The target was a DUF192 domain-containing protein from Pseudomonadota: MRGGRVHFFDGARRVAGLAAQRTETLLERSRGLLGRDPLAAGDGLLITPCNAVHTFGMGYPIDLVYVARDRRVRKIVSGLRPRRLSWCPGAHAVLELAAGAAARLQLNEGLRMEWCDHA

The starting binder was a nanobody, numbered sequentially along its chain rather than by an antibody scheme: QVQLQESGGGLVQAGGSLRLSCAASGSISSIILMGWYRQAPGKEREFVATITGRGTIDYADSVKGRFTISRDNAKNTVYLQMNSLKPEDTAVYYCAVRAVDRSEGDRLGLYWGQGTQVTVSS

The target's site comprised a helical patch (Leu26 to Arg31), a loop and strand from Pro49 to Gly57, and a stretch bearing Arg83, Leu85 and Trp87. The nanobody met it with all three CDR loops and with framework residues Tyr37, Phe47 and Trp112. All structures and outcomes here were computed, with each model judged at its interface, and none was measured. Each candidate was compared with the parent sequence, the best design up to that point. Mutations always refer to the binder.

The first candidate, p.Val100Leu with p.Leu108Thr, ranked lower than the parent. In CDR3, Val100 had rested against target Leu26, while Leu108 had packed on target Arg29 and Cys50 and formed backbone hydrogen bonds with Pro49 and Asn51. Threonine is shorter and more polar than leucine, but no reliable pose emerged, and neither mutation could be blamed alone.

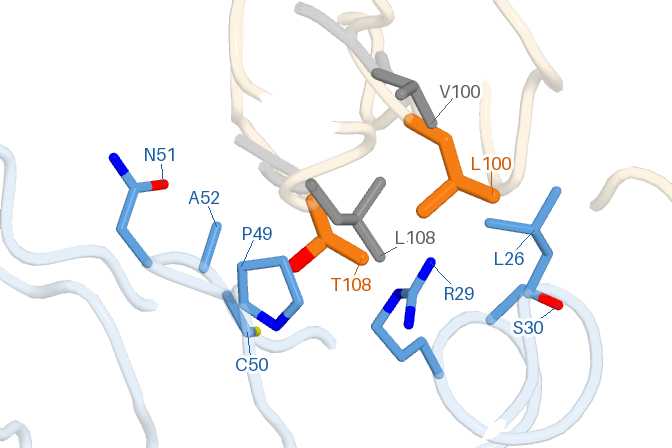
Mutations p.Val100Leu and p.Leu108Thr are shown near target Leu26, Arg29 and Cys50, with old side chains gray, new ones orange and target residues blue. The close-ups each come from a single predicted structure, whose polar contacts are dashed; the description keeps to bonds found in a majority of the models.

Combining p.Leu108Pro with p.Gly109Lys was computed to be unfavorable. Proline lacks an amide hydrogen and could have disrupted the backbone pairing at 108. Lysine added a long, charged side chain where Gly109 had only grazed target Asn51 and Ala52. The model gave no dependable placement to test either explanation.

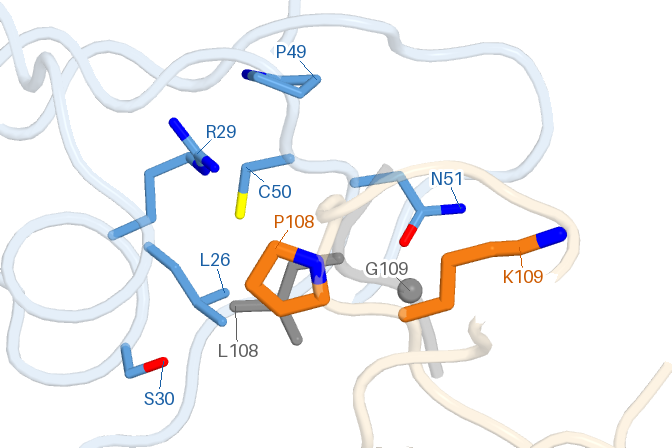
Mutations p.Leu108Pro and p.Gly109Lys are shown with target Arg29, Pro49, Cys50 and Asn51.

The pair p.Arg107Phe and p.Leu110Tyr came out behind in the prediction. In CDR3, Arg107 had lain along target Pro49, Cys50 and Asn51 and hydrogen-bonded to the backbone of Ala91, which a phenylalanine side chain cannot do. Leu110 had packed on target Leu85 and Trp87. With both replaced by rings, the pose became uncertain.

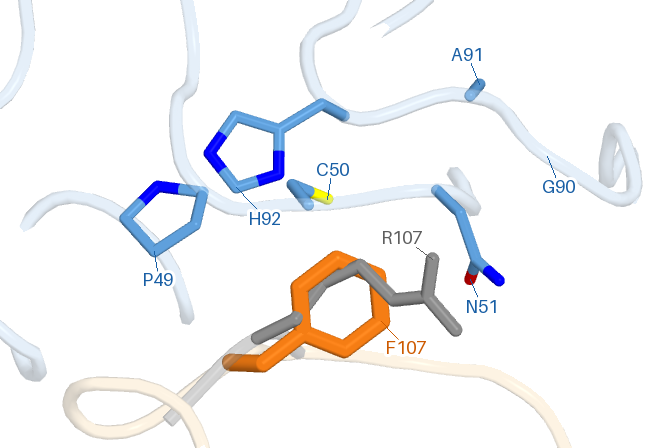
Mutation p.Arg107Phe is shown with target Pro49, Cys50, Asn51 and Ala91.

With p.Gly109Ser, the modelled interface improved greatly. The serine itself only brushed target Asn51, and the gains lay elsewhere in CDR3. Binder Glu104 formed a salt bridge with target Arg69, Arg107 hydrogen-bonded to the backbone of target Pro89, and Leu108 reached target Ser30. Serine is less flexible than glycine, so it may have steadied the loop. This candidate became the parent sequence.

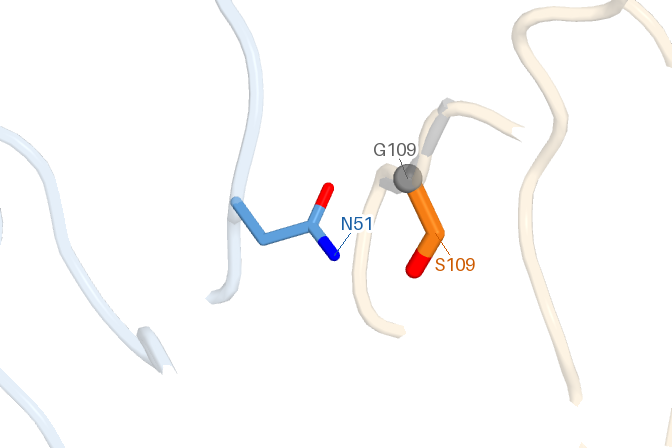
Mutation p.Gly109Ser is shown beside target Asn51.

The single mutation p.Leu110Asn was far inferior by the score. In the new parent, Leu110 packed on target Ala52, Leu85 and Trp87, with a backbone hydrogen bond to Asn51. The variant had no trustworthy pose. Asparagine is close to leucine in size but polar, which suggested that this patch needed a hydrophobic partner.

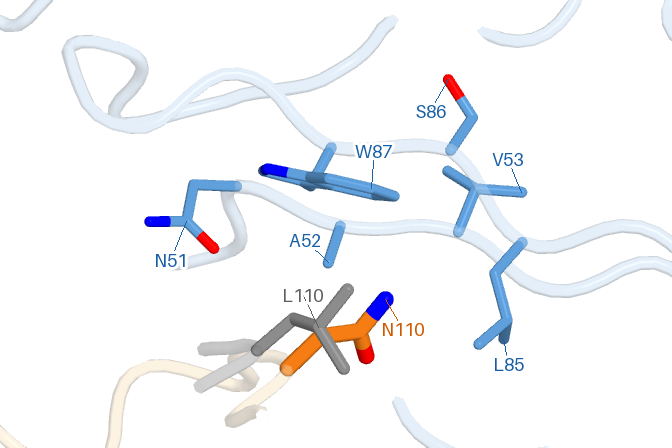
Mutation p.Leu110Asn is shown with target Asn51, Ala52, Leu85 and Trp87.

Exchanging two neighbors through p.Arg107Leu and p.Leu108Arg ranked much lower, and the binder could not be placed reliably. The swap removed the side chain suited to bonding with the backbone of target Pro89 and Ala91. It also put a positive charge where leucine had packed against target Arg29. Either change could have been costly.

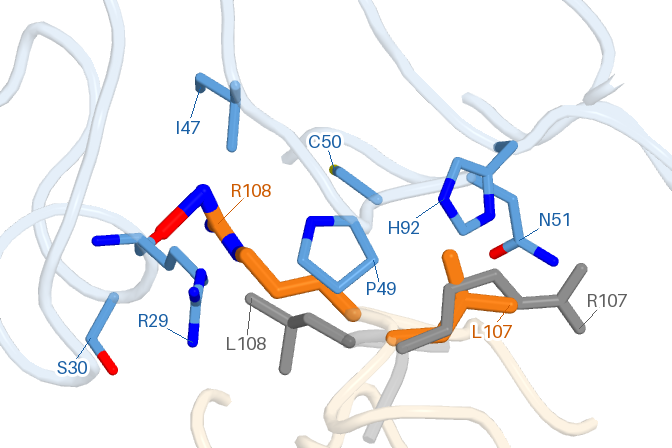
Mutations p.Arg107Leu and p.Leu108Arg are shown with target Arg29, Ser30, Pro49, Cys50 and Asn51.

The candidate carrying p.Leu108Met came out far behind. Methionine kept leucine's packing on target Arg29, Ser30 and Cys50, along with the backbone pairing. However, binder Glu104 lost a backbone hydrogen bond to target Arg69, and Arg107 lost its bonds to target Pro89 and Ala91. Leucine's branched shape may have helped position the surrounding loop, since hydrophobicity alone was not enough.

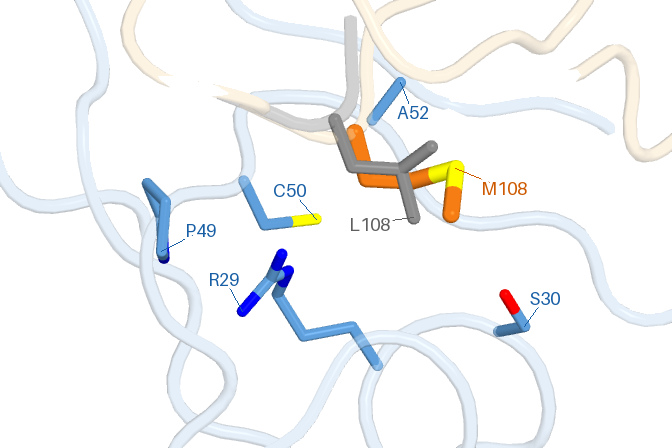
Mutation p.Leu108Met is shown with target Arg29, Ser30, Pro49 and Cys50.

Under p.Tyr59Leu and p.Gly105Ala, the modelled interface deteriorated. Position 59 in CDR2 kept its backbone hydrogen bond to target Arg83, and position 105 in CDR3 still only skimmed target Pro49 and Arg69. Yet binder Glu104 lost its salt bridge and hydrogen bond to Arg69, and Leu108 left target Ser30. These CDR3 losses hinted that alanine had altered the loop, although it was never tested alone.

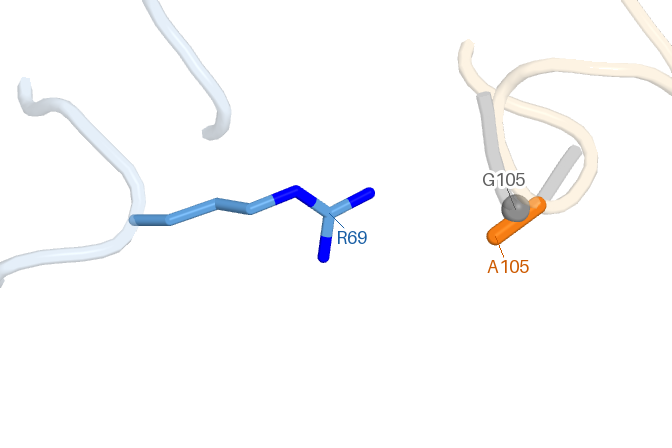
Mutation p.Gly105Ala is shown near target Arg69.

Together, p.Leu33Val and p.Leu110Ser were computed to be strongly unfavorable. Leu33 in CDR1 had made only marginal contact with target His54, whereas Leu110 had covered target Ala52, Leu85 and Trp87. No credible pose remained. A small, polar serine at 110 echoed the asparagine result, but the valine could also have contributed.

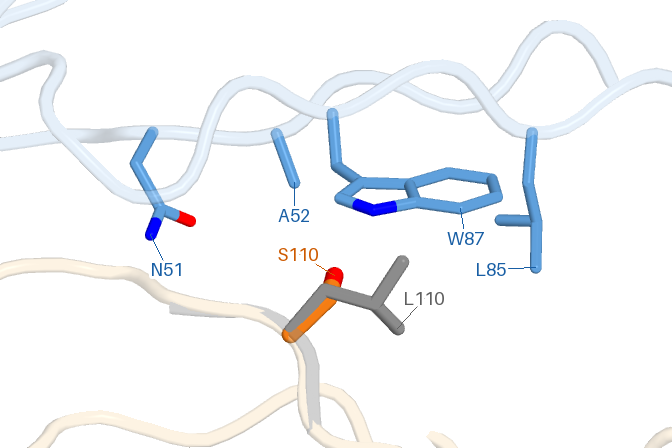
Mutation p.Leu110Ser is shown with target Asn51, Ala52, Leu85 and Trp87, the variant being overlaid on the parent's pose.

The mutation p.Arg98Ile was far superior by the score. At the base of CDR3, Arg98 had packed on target His54 and hydrogen-bonded to the backbone of target Ser30 and Ala52. Isoleucine kept only the packing, while binder Leu33 gained contacts with target Phe56 and Leu85. The bonds from Glu104 to target Arg69 and from Arg107 to target Pro89 disappeared, so they were not essential. Replacing a long, charged side chain with a compact hydrophobic one probably let the surfaces fit more closely. This candidate became the parent sequence.

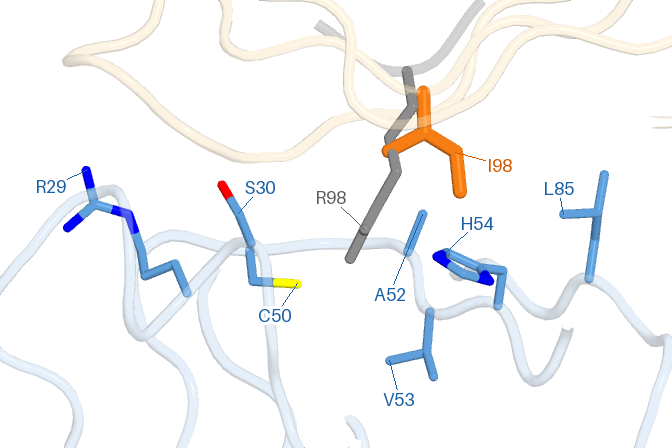
Mutation p.Arg98Ile is shown with target Ser30, Ala52, His54 and Leu85.

The candidate p.Arg107Lys ranked about level with the parent and was not kept. Lysine preserved the packing along target Pro49, Cys50 and Asn51 and added a hydrogen bond to the backbone of Ala91. Either long, basic side chain appeared to suit this position.

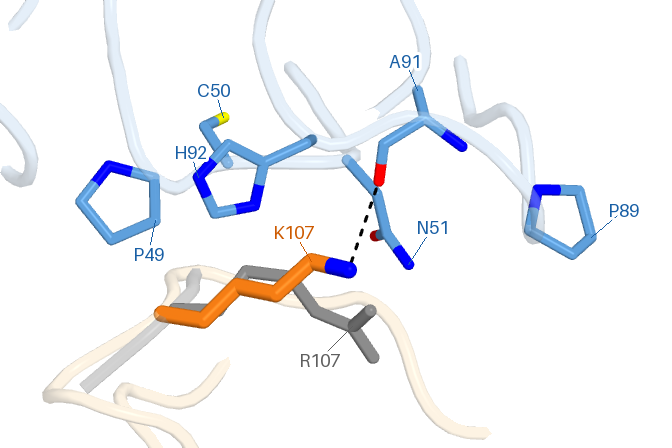
Mutation p.Arg107Lys is shown with target Pro49, Cys50, Asn51 and Ala91.

With p.Ser30Leu, the prediction hardly moved, and the parent stayed. Binder Ser30 in CDR1 had lacked a consistent contact, while leucine reached target Leu26. An extra hydrophobic contact thus did not guarantee a gain.

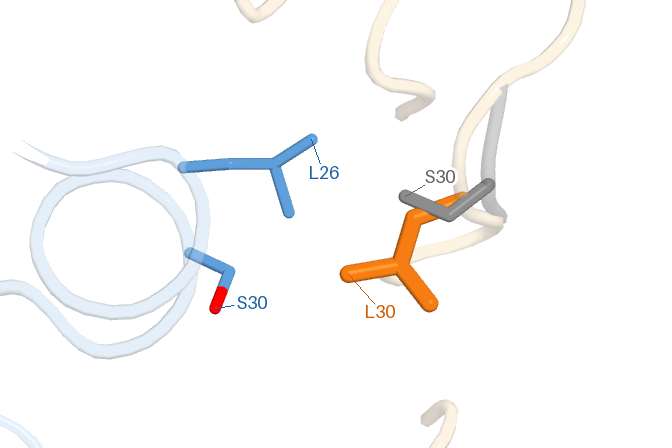
Mutation p.Ser30Leu is shown with target Leu26 and Ser30.

The mutation p.Asp58Tyr was computed to be roughly neutral and was not retained. Asp58 in CDR2 had packed on target Phe56 and Arg83, forming a salt bridge with the latter. Tyrosine instead packed on Phe56 and Gly57 and hydrogen-bonded to the Gly57 backbone. The new contacts seemingly offset the lost ion pair.

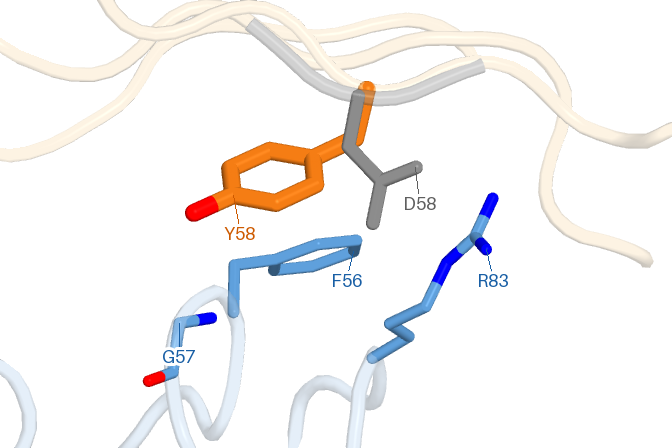
Mutation p.Asp58Tyr is shown with target Phe56, Gly57 and Arg83.

Pairing p.Val100Leu with p.Leu110Tyr made the modelled interface deteriorate sharply. Position 100 still touched target Leu26. Tyr110 kept target Trp87 but traded Leu85 for Asn51 and Ala52. Binder Ile98 picked up target Leu85, while Leu108 lost target Arg29. Added bulk may have displaced CDR3, though the two effects were not separated.

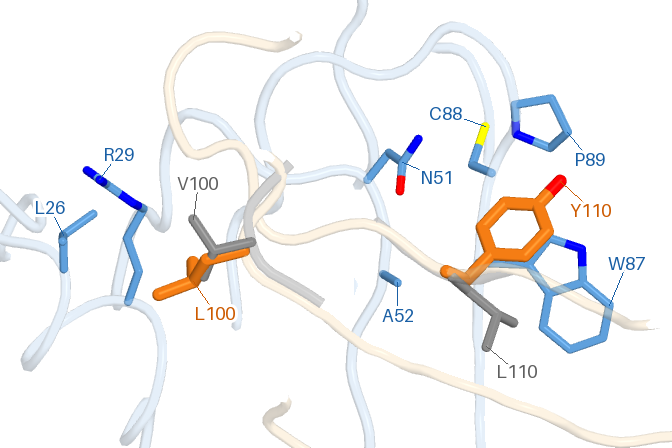
Mutations p.Val100Leu and p.Leu110Tyr are shown with target Leu26, Asn51, Ala52 and Trp87.

The combination of p.Tyr59Leu and p.Leu110Tyr also ranked far lower. Leu59 retained the backbone bond to target Arg83. Tyr110 packed on target Ala52, Leu85 and Trp87, but binder Trp112 lost Leu85. Every candidate with Tyr110 had fallen behind, suggesting that the ring crowded this patch, although it always came with another mutation.

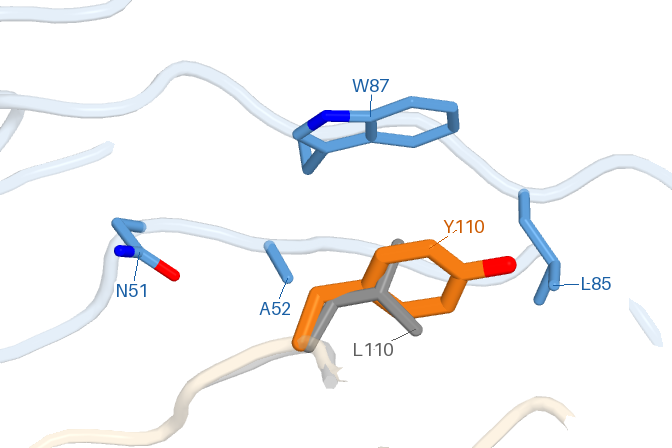
Mutation p.Leu110Tyr is shown with target Asn51, Ala52, Leu85 and Trp87.

The candidate p.Tyr59Ser was about even by the score, so the parent was unchanged. Its hydrogen bond to target Arg83 survived, as it had with leucine. That bond used the binder's backbone, which likely explained why the ring was dispensable.

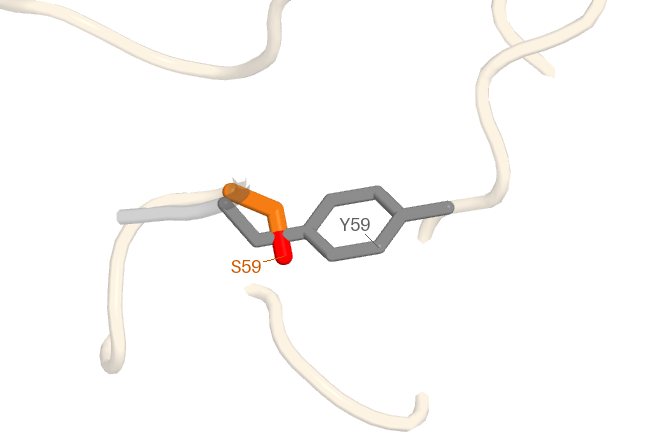
Mutation p.Tyr59Ser is shown with no target residue near enough to draw.

The pair p.Ile32Ser and p.Asp58Phe came out ahead in the prediction. In CDR1, Ile32 had simply packed on target Ser30. Serine kept that contact and added hydrogen bonds to the backbone of target Ser30 and to target His54. Phe58 gave up the Arg83 salt bridge and packed on target Phe56 and Gly57. Elsewhere, binder Ser30 hydrogen-bonded to target Ser30 and Ile98 reached target Val53, while Leu33 lost target Leu85. The neutral result with Tyr58 made Ser32 a plausible source of the gain, but neither mutation was isolated. Both were carried forward.

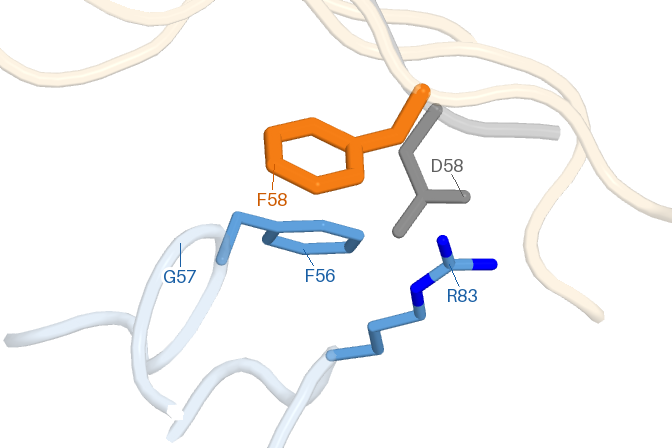
Mutation p.Asp58Phe is shown with target Phe56, Gly57 and Arg83.

This was the best design overall, carrying p.Ile32Ser, p.Asp58Phe, p.Arg98Ile and p.Gly109Ser. It ranked far higher than the starting nanobody, and its interface was predicted with confidence.

Its sequence was: QVQLQESGGGLVQAGGSLRLSCAASGSISSISLMGWYRQAPGKEREFVATITGRGTIFYADSVKGRFTISRDNAKNTVYLQMNSLKPEDTAVYYCAVIAVDRSEGDRLSLYWGQGTQVTVSS

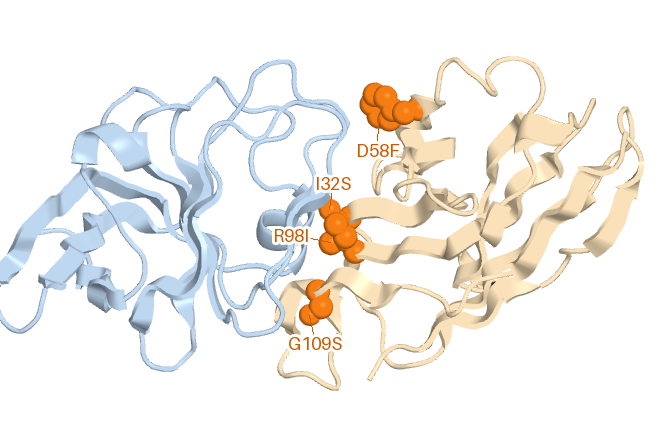
The final complex is shown with the target pale blue, the binder pale orange and the side chains that differ from the start as orange spheres.

The predictions favored a binder whose CDR3 paired its backbone with target Pro49 and Asn51 through Leu108, flanked by arginine or lysine at 107 and serine at 109. They favored compact hydrophobic side chains at binder positions 98 and 110: isoleucine against target Val53 and His54, and leucine beside binder Trp112 on the target's Leu85 and Trp87 patch. Target Phe56 was covered by binder Leu33, Phe47 and Phe58, and a small polar Ser32, favored together with Phe58, bonded to target Ser30 and His54. Binder positions 30 and 59 had some latitude, and salt bridges to target Arg69 and Arg83 were dispensable. The changes to avoid, by these predictions, were arginine in place of Ile98, any of the tested replacements for Leu108, even methionine, and polar or probably bulky side chains at 110.